Editing a nanobody against a helical surface of Cas2

The site considered here, on the CRISPR-associated endoribonuclease Cas2 from Peptostreptococcaceae, mixes aliphatic and aromatic side chains with lysine and arginine. A binder has to cover the nonpolar surface while accommodating nearby positive charges and supplying hydrogen bonds to any polar groups it buries. All structures and binding outcomes below come from a structure prediction model, and none has been measured experimentally.

Target sequence: MFVWVIYDIKLNKTRNRVIKQCKKYGLYRVQKSVFFGDIDLKALGSLKVLIRYIIDFKEDSVYVFPMTKKHLDEARFIGLSFDKSLVTGQTESIFF

Starting nanobody sequence: QVKLEESGGGSVQAGGSLRLSCAASGHIPSYSAMGWFRQVPGKEREGVARILPAFGLPWYADSVRDRFTISQDNAKNTVYLQMNSLKLEDTAIYYCTLGDLEKIRYDESHLVWGQGTQVTVSS

Predicted structure:
């Protein structure tokens, strides 16, 4: 399934731990505070558990948005900030 | 329900070491964090160390990093806190805790608490 992980994390140490886990689970960093990729449901459950463990509930926020293939096919990436090569080999249908 | 059995407290001279143990029993969540808080009488409880046993992922408060080590024995549902280079400031009641990370909200109000174990460090 496709998911977006979007975060606002205060401490650099905490942020780096979340970044490491997102990369470990195969998500691509598409913007400074944004990860996107294809992940199975069990792995997503594990990633959510790890994020809850790592962050400071009072200071940090993390949003996890599922996306259907249909909505991904309709999505438009506008501007120069997105590195399309990160996902071309994984999900070619998301480049329109 | 989850029950926590704590052991290993006591008195030691500054610079010494102690090892705390906490064994969980009952209906243990598949993704639980276990660890210790400590409380000096008249002060708020503070987090000391925790581990996520399913991933072997530790966390330490800055005040104890490099001196304390948390570890696990998953076969026994037990975590250990090795406390080295103990200081007078480490004197407190140490409470074992367990939290269920599959819940939507994870904070101190949702933890299971042990009975507490006194640690006393003397000069």
């Amino acid at each position: 399934m496709f998911v977006w992980v979007i975060y606002d994390i205060k401490l650099n140490k905490t942020r780096n731990r979340v970044i490491k886990q997102c990369k470990k689970y195969g998500l691509y960093r598409v913007q400074k505070s944004v990860f996107f990729g294809d992940i199975d449901l069990k792995a997503l459950g594990s990633l959510k558990v790890l994020i809850r463990y790592i962050i400071d509930f009072k200071e940090d926020s993390v949003y996890v948005f599922p996306m259907t293939k249909k909505h991904l096919d309709e999505a438009r990436f506008i501007g120069l900030s997105f590195d399309k090569s990160l996902v071309t080999g994984q999900t070619e249908s998301i480049f329109f | 329900q989850v029950k926590l059995e704590e052991s290993g407290g006591g008195s030691v001279q500054a610079g010494g070491s102690l090892r705390l143990s906490c064994a969980a029993s009952g209906h243990i969540p598949s993704y639980s964090a276990m660890g210790w808080f400590r409380q000096v009488p008249g002060k708020e409880r503070e987090g000391v160390a925790r581990i996520l046993p399913a991933f072997g992922l530790p966390w330490y408060a800055d005040s104890v990093r490099d001196r304390f080590t948390i570890s696990q024995d998953n076969a026994k549902n037990t975590v250990y806190l090795q406390m080295n280079s103990l200081k007078l400031e480490d004197t407190a009641i140490y409470y074992c805790t367990l939290g269920d990370l599959e819940k939507i909200r994870y904070d101190e109000s949702h933890l299971v608490w042990g009975q507490g174990t006194q640690v006393t460090v003397s000069s």

Numbering is sequential along each chain and follows no antibody scheme. In the starting model, binder residues A33, R50, L52, L57 and L101 surround target Y53, which also forms hydrogen bonds with the backbone of binder R50, L57 and W59. Binder Y31 rests on target V49, and binder F55 on target L50. Each candidate is made by editing the parent, the best nanobody so far, and is compared with it. Edited positions always belong to the binder.

Candidate 1 combines I to L at position 51 with P to I at position 58, and the modelled interface deteriorates. In the parent, both CDR2 residues only graze target Y53, with the proline also near target R17. The candidate cannot be placed confidently, so its contacts are unknown; an effect on loop shape is one possibility.

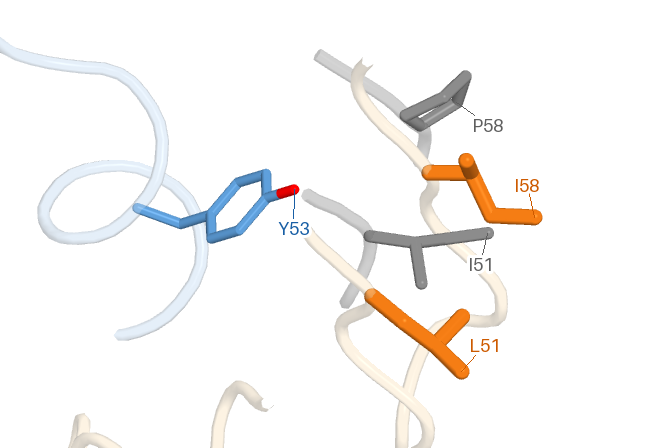
Binder edits I to L at position 51 and P to I at position 58 beside target Y53, with old side chains gray, new ones orange and target residues blue. Each close-up shows one of several predicted models, with close polar atoms joined by dashes; a bond that most other predictions lack is treated as absent in the text.

In candidate 2, I to Y at position 51 and L to W at position 57 are predicted to be damaging. Binder L57 normally lies against target Y53 and hydrogen-bonds to it through the backbone. No reliable pose emerges, perhaps because two large rings crowd this part of CDR2.

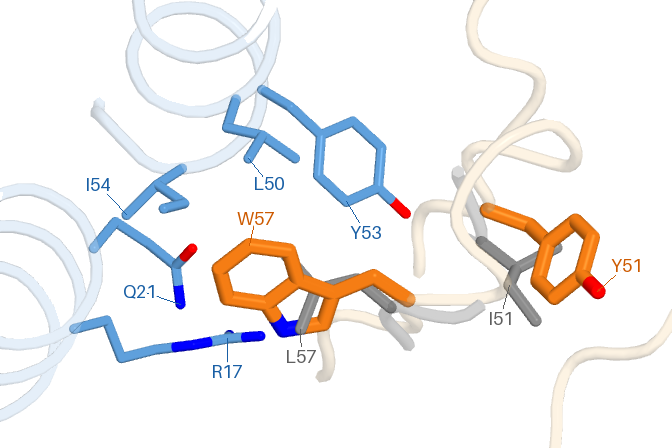
I to Y at position 51 and L to W at position 57, with target R17, Q21, L50, Y53 and I54.

Candidate 3 carries G to D at position 56 and E to R at position 102, a pair predicted to be neutral. Position 56 has no stable target contact before or after, and position 102 stays at the fringe of target V49 and R52. Such slight involvement may explain why even a charge reversal passes. The parent is retained.

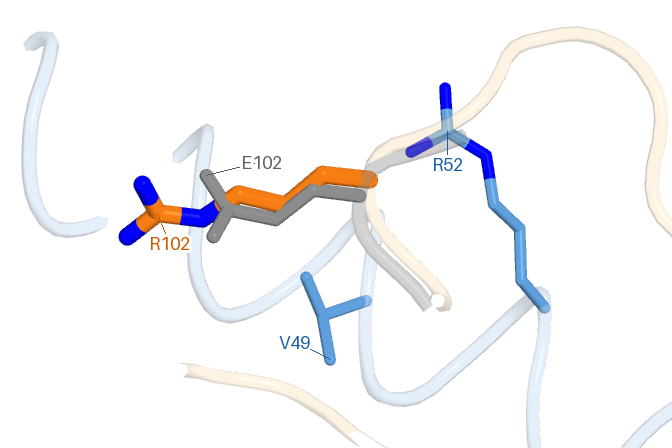
E to R at position 102, with target V49 and R52.

With Y to F at position 31 and L to F at position 57, candidate 4 has lower predicted affinity. One edit removes a hydroxyl from the CDR1 residue on target V49, and the other enlarges a residue on target Y53. Both remain hydrophobic, yet the binding geometry becomes uncertain, and neither edit can be singled out.

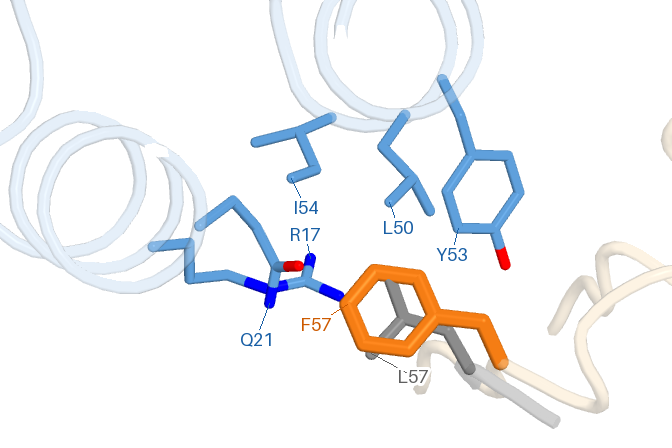
L to F at position 57, with target R17, Q21, L50, Y53 and I54.

Candidate 5, with L to F at position 52 and Y to L at position 106, is predicted to be deleterious. Binder L52 presses against target Y53, whereas binder Y106 only brushes target F57. Disturbed packing at the target tyrosine is plausible, but there is no dependable pose to confirm it.

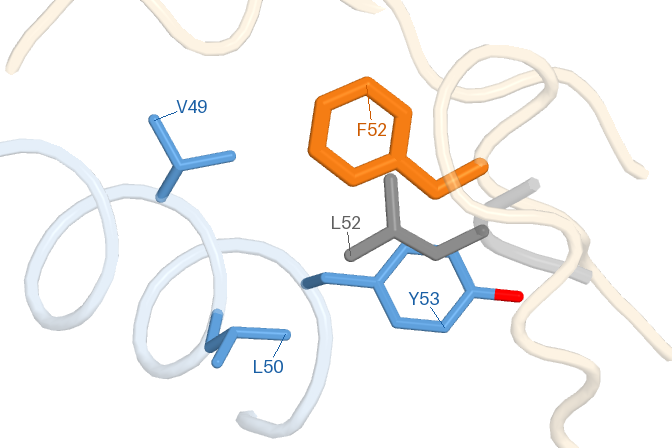
L to F at position 52, with target V49, L50 and Y53.

Candidate 6 introduces I to N at position 51 and P to F at position 58, and predicted affinity is lower. The original residues have little direct contact with the target, and their replacements cannot be located with confidence. Losing a nonpolar side chain and a rigid proline may unsettle CDR2.

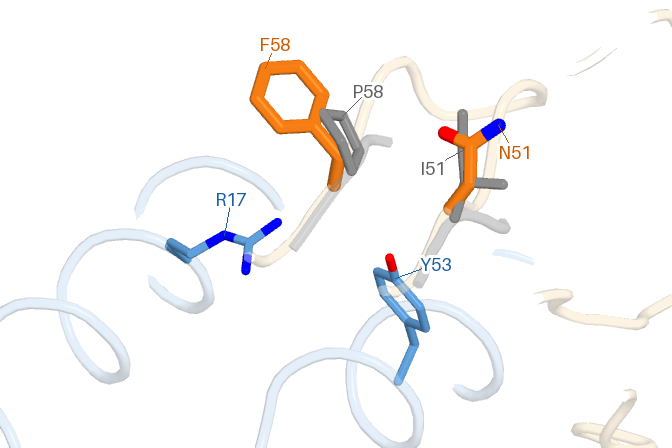
I to N at position 51 and P to F at position 58, laid onto the parent's pose, with target R17 and Y53.

For candidate 7, L to S at position 57 and I to T at position 104 are predicted to be damaging. No convincing complex forms in the model. Serine would offer target Y53 much less nonpolar surface than leucine, which seems a likelier cause than altering the marginal contact between binder I104 and target R52.

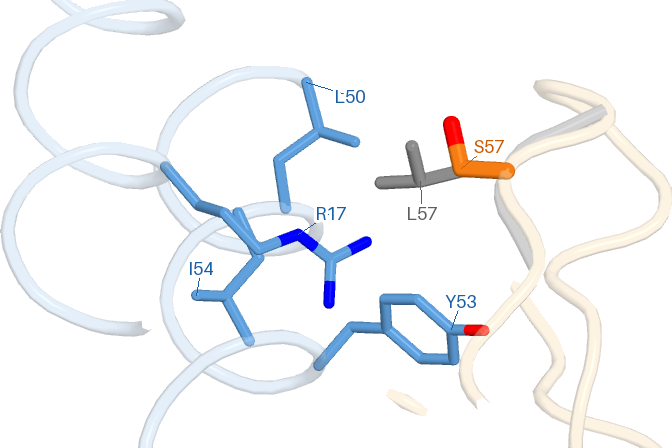
L to S at position 57, laid onto the parent's pose, with target R17, L50, Y53 and I54.

Candidate 8 pairs G to R at position 99 with L to Y at position 101, and the modelled interface deteriorates. In the parent's CDR3, G99 has no steady partner, while L101 touches target V49, R52 and Y53. Added bulk at either position could distort the loop, although the new pose is too uncertain to tell.

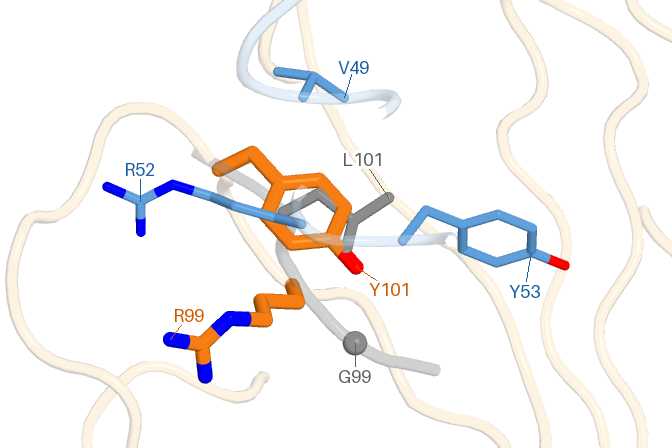
G to R at position 99 and L to Y at position 101, with target V49, R52 and Y53.

In candidate 9, Y to K at position 31 and E to R at position 102 give lower predicted affinity. The binder's placement is unresolved. Because the same arginine is tolerated in candidate 3, suspicion falls on the lysine, which puts a charge where a ring covered nonpolar target V49.

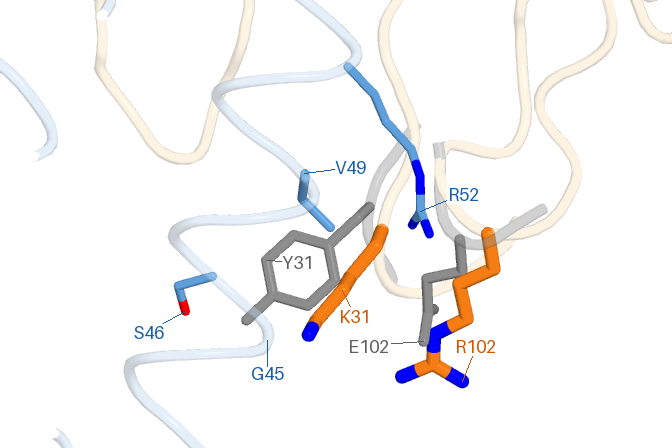
Y to K at position 31 and E to R at position 102, laid onto the parent's pose, with target G45, S46, V49 and R52.

Candidate 10 has Y to L at position 31 and F to N at position 55, together predicted to be deleterious. The parent's two rings cover target V49 and L50, respectively. A small polar amide is probably a poor partner for target L50, but without a trustworthy pose the two effects remain entangled.

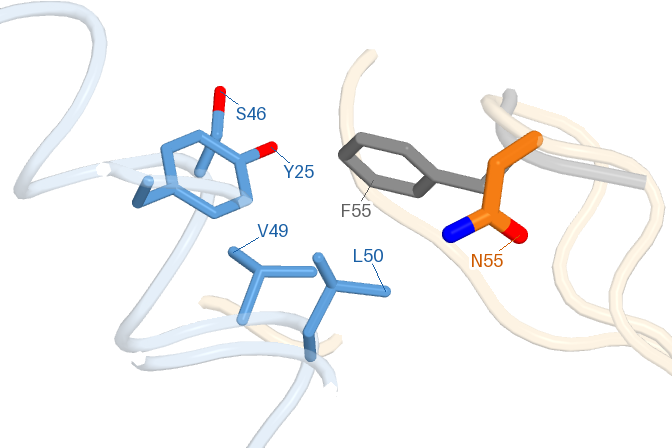
F to N at position 55, laid onto the parent's pose, with target Y25, S46, V49 and L50.

Candidate 11 combines Y to M at position 31 with W to M at position 59, and the modelled interface improves. Binder M31 keeps the contact with target V49. Where binder W59 made a backbone hydrogen bond to target Y53, M59 nestles against target R17, Y53 and I54. A flexible nonpolar chain may fit this surface better than a rigid indole, though neither edit is tested alone. The gain comes despite binder R65 approaching the like-charged target R17. This candidate becomes the parent.

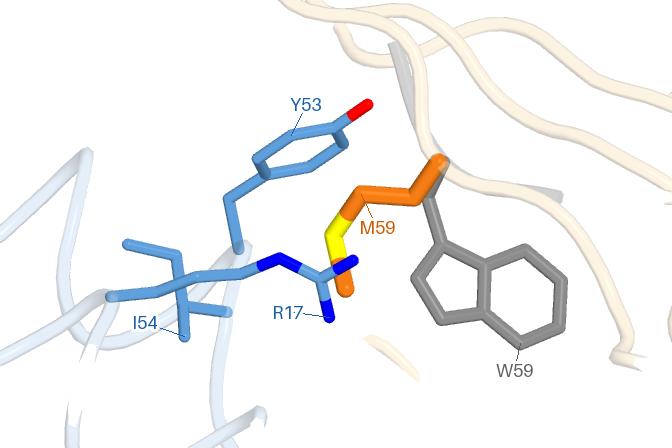
W to M at position 59, with target R17, Y53 and I54.

In candidate 12, L to V at position 101 and R to Y at position 105 are predicted to be tolerated, without a gain. Valine gives up the leucine's packing and its backbone hydrogen bond to target R52. Tyrosine extends the contacts of position 105 from target F57 to R52 and I55 as well, and binder D107 also meets target F57. Losses and gains may cancel, and the parent stays.

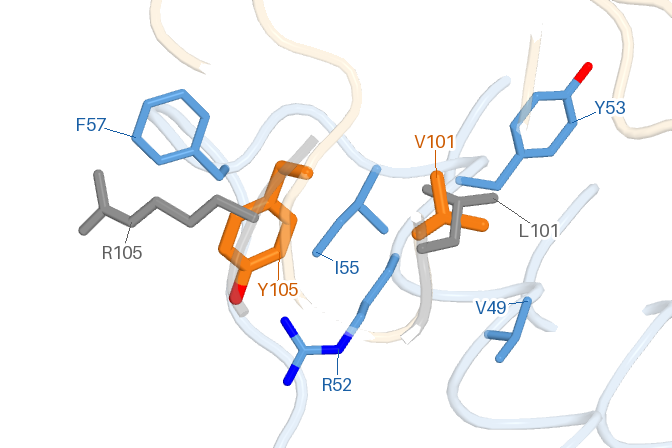
L to V at position 101 and R to Y at position 105, with target V49, R52, Y53, I55 and F57.

Candidate 13, I to Y at position 104 alone, leaves predicted affinity about the same. Isoleucine skims target R52 and F57, and tyrosine skims only R52. That arginine gains a hydrogen bond with the backbone of binder E102 but loses packing with binder L101, apparently an even trade. The edit is not kept.

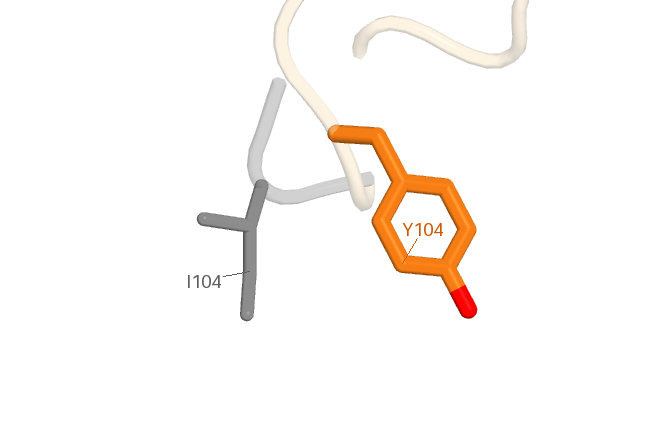
I to Y at position 104, with no target residue close enough to be drawn.

With I to L at position 51 and L to I at position 52, candidate 14 has far lower predicted affinity. In the current parent, both backbones hydrogen-bond to target Y53, and binder L52 also leans on it. Merely exchanging these isomers leaves no credible pose, suggesting that side-chain branching matters here in addition to hydrophobicity.

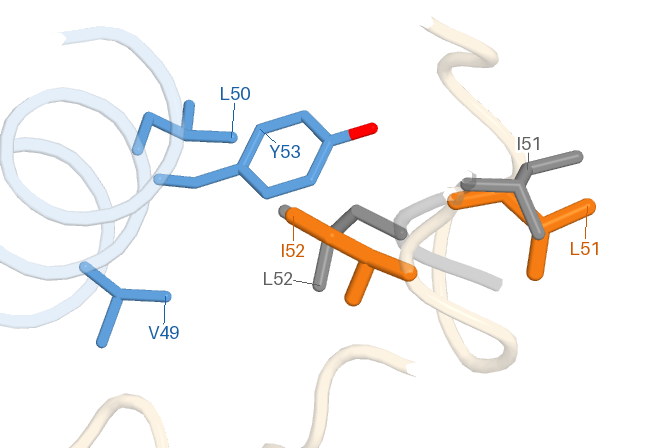
I to L at position 51 and L to I at position 52, with target V49, L50 and Y53.

Candidate 15 carries I to T at position 104 and R to N at position 105, a pair predicted to be beneficial. Binder T104 remains peripheral to target R52, and binder N105 preserves the contact with target F57. Elsewhere, binder E102 gains a backbone hydrogen bond to target R52, binder D107 settles against target F57, and binder R65 is no longer near target R17. Smaller, uncharged residues may help CDR3 sit beside this basic surface. Both edits pass into the new parent.

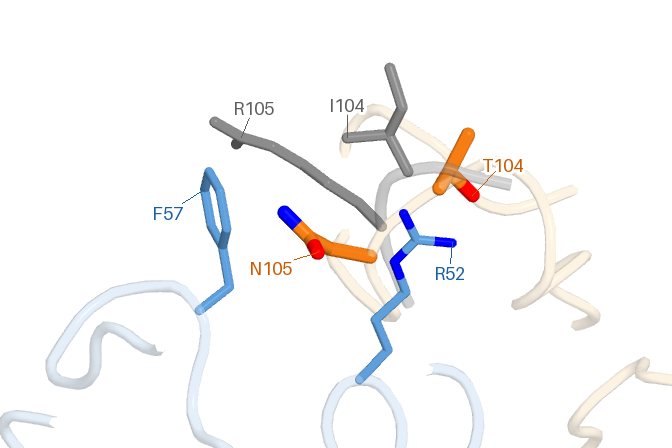
I to T at position 104 and R to N at position 105, with target R52 and F57.

Candidate 16 introduces L to V at position 52 and D to E at position 107, and the modelled interface deteriorates sharply. Valine still meets target Y53 but loses the backbone hydrogen bond to it and the contact with target V49, while glutamate leaves target F57. Binder A33, R50 and I51 also each lose an interaction with target Y53. New packing by binder M31 and L57 does not compensate, suggesting a shift into a poorer fit.

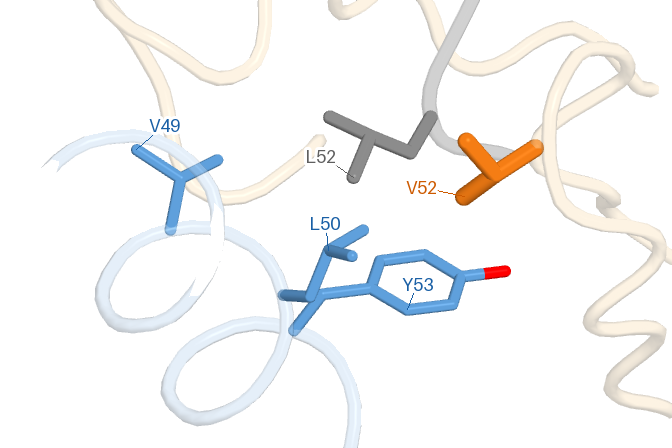
L to V at position 52, with target V49, L50 and Y53.

In candidate 17, L to F at position 111 is predicted to be advantageous. Neither side chain has a persistent target contact, so the contacts do not explain the result. An indirect influence on CDR3 conformation is conceivable. The edit is carried forward.

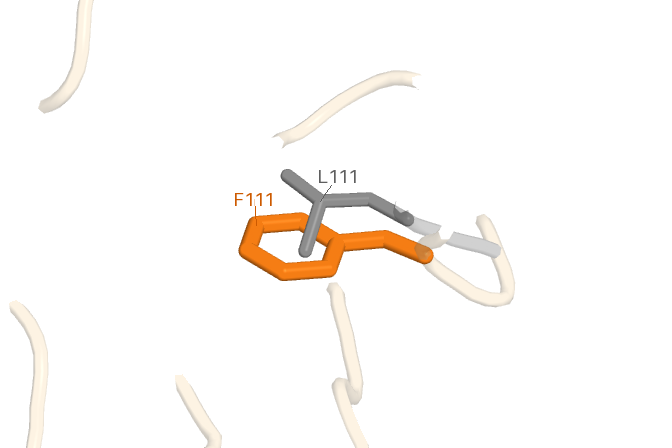
L to F at position 111, with no target residue close enough to be drawn.

Candidate 18, S to K at position 30, is predicted to be strongly deleterious. This CDR1 position has no steady target contact in either form. Elsewhere, binder L52, E102 and N105 lose interactions with target V49, R52 and F57, respectively, although binder L101 and Y106 gain packing. Binder R65 again nears target R17. Extra positive charge may be unfavorable against this basic site, but the link is indirect.

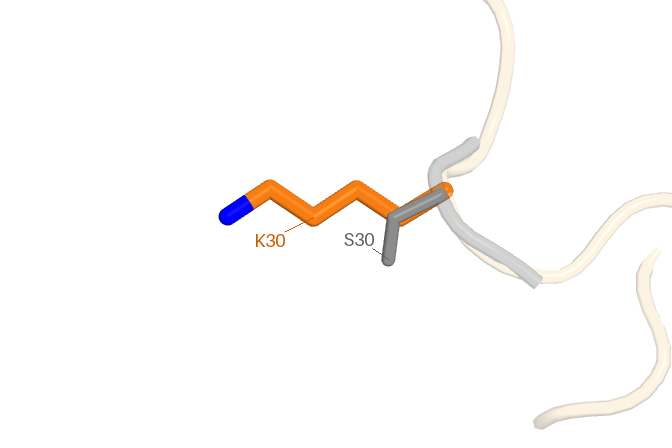
S to K at position 30, with no target residue close enough to be drawn.

Candidate 19 pairs R to P at position 50 with Y to D at position 106, and predicted affinity is much lower. Binder R50 holds target Y53 through packing and two kinds of hydrogen bond, whereas binder Y106 lightly touches target R52 and F57. Proline lacks both the backbone NH and the side-chain donors of arginine, which may explain why the model finds no settled pose.

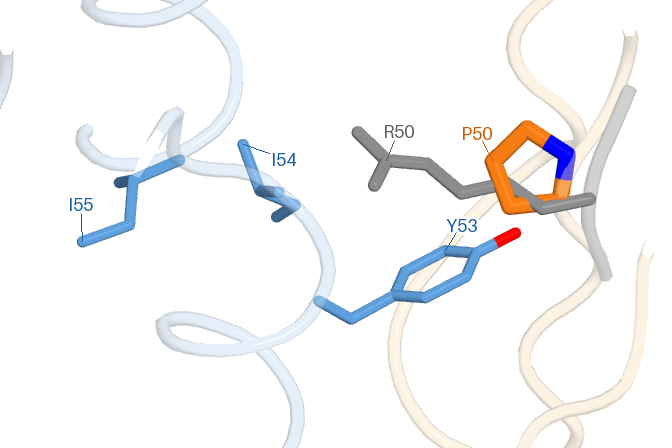
R to P at position 50, laid onto the parent's pose, with target Y53, I54 and I55.

The best design overall is candidate 17, which differs from the start by M31, M59, T104, N105 and F111. Its interface is modelled with confidence, and its predicted affinity is far higher than that of the starting nanobody.

Final sequence: QVKLEESGGGSVQAGGSLRLSCAASGHIPSMSAMGWFRQVPGKEREGVARILPAFGLPMYADSVRDRFTISQDNAKNTVYLQMNSLKLEDTAIYYCTLGDLEKTNYDESHFVWGQGTQVTVSS

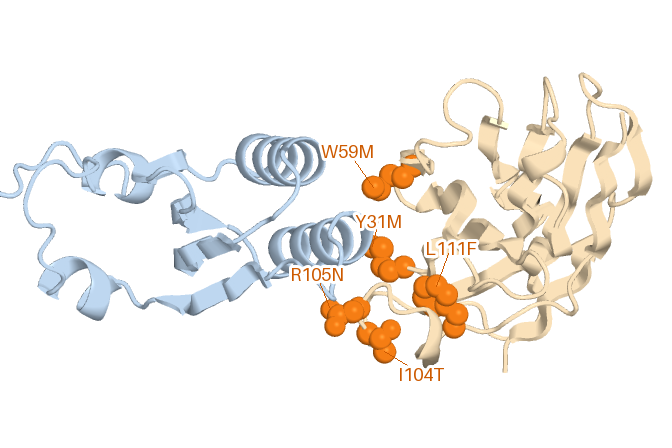
The whole final complex, with the target pale blue, the binder pale orange and side chains that differ from the start as orange spheres.

The predictions favor a binder that encloses target Y53 with small A33, hydrogen-bonding R50 and aliphatic L52, L57 and L101, supported by backbone hydrogen bonds from binder positions 50, 51, 52 and 57. Around this center they favor nonpolar coverage, with binder M31 on target V49, binder F55 on target S46 and L50, and flexible binder M59 across target R17, Y53 and I54. In CDR3, the backbone at positions 101 and 102 engages target R52, while binder N105 and D107 meet target F57. Small polar residues at positions 104 and 105 are favored as a pair, and phenylalanine at position 111 helps without steady contact.

The predictions argue against reshaping binder I51, L52, L57 or P58 and against proline at position 50, although these edits all come in pairs, so individual blame is uncertain. They also disfavor lysine in CDR1, clearly at position 30 and probably at position 31. Peripheral binder positions 56, 102 and 104 appear to allow more freedom of side chain.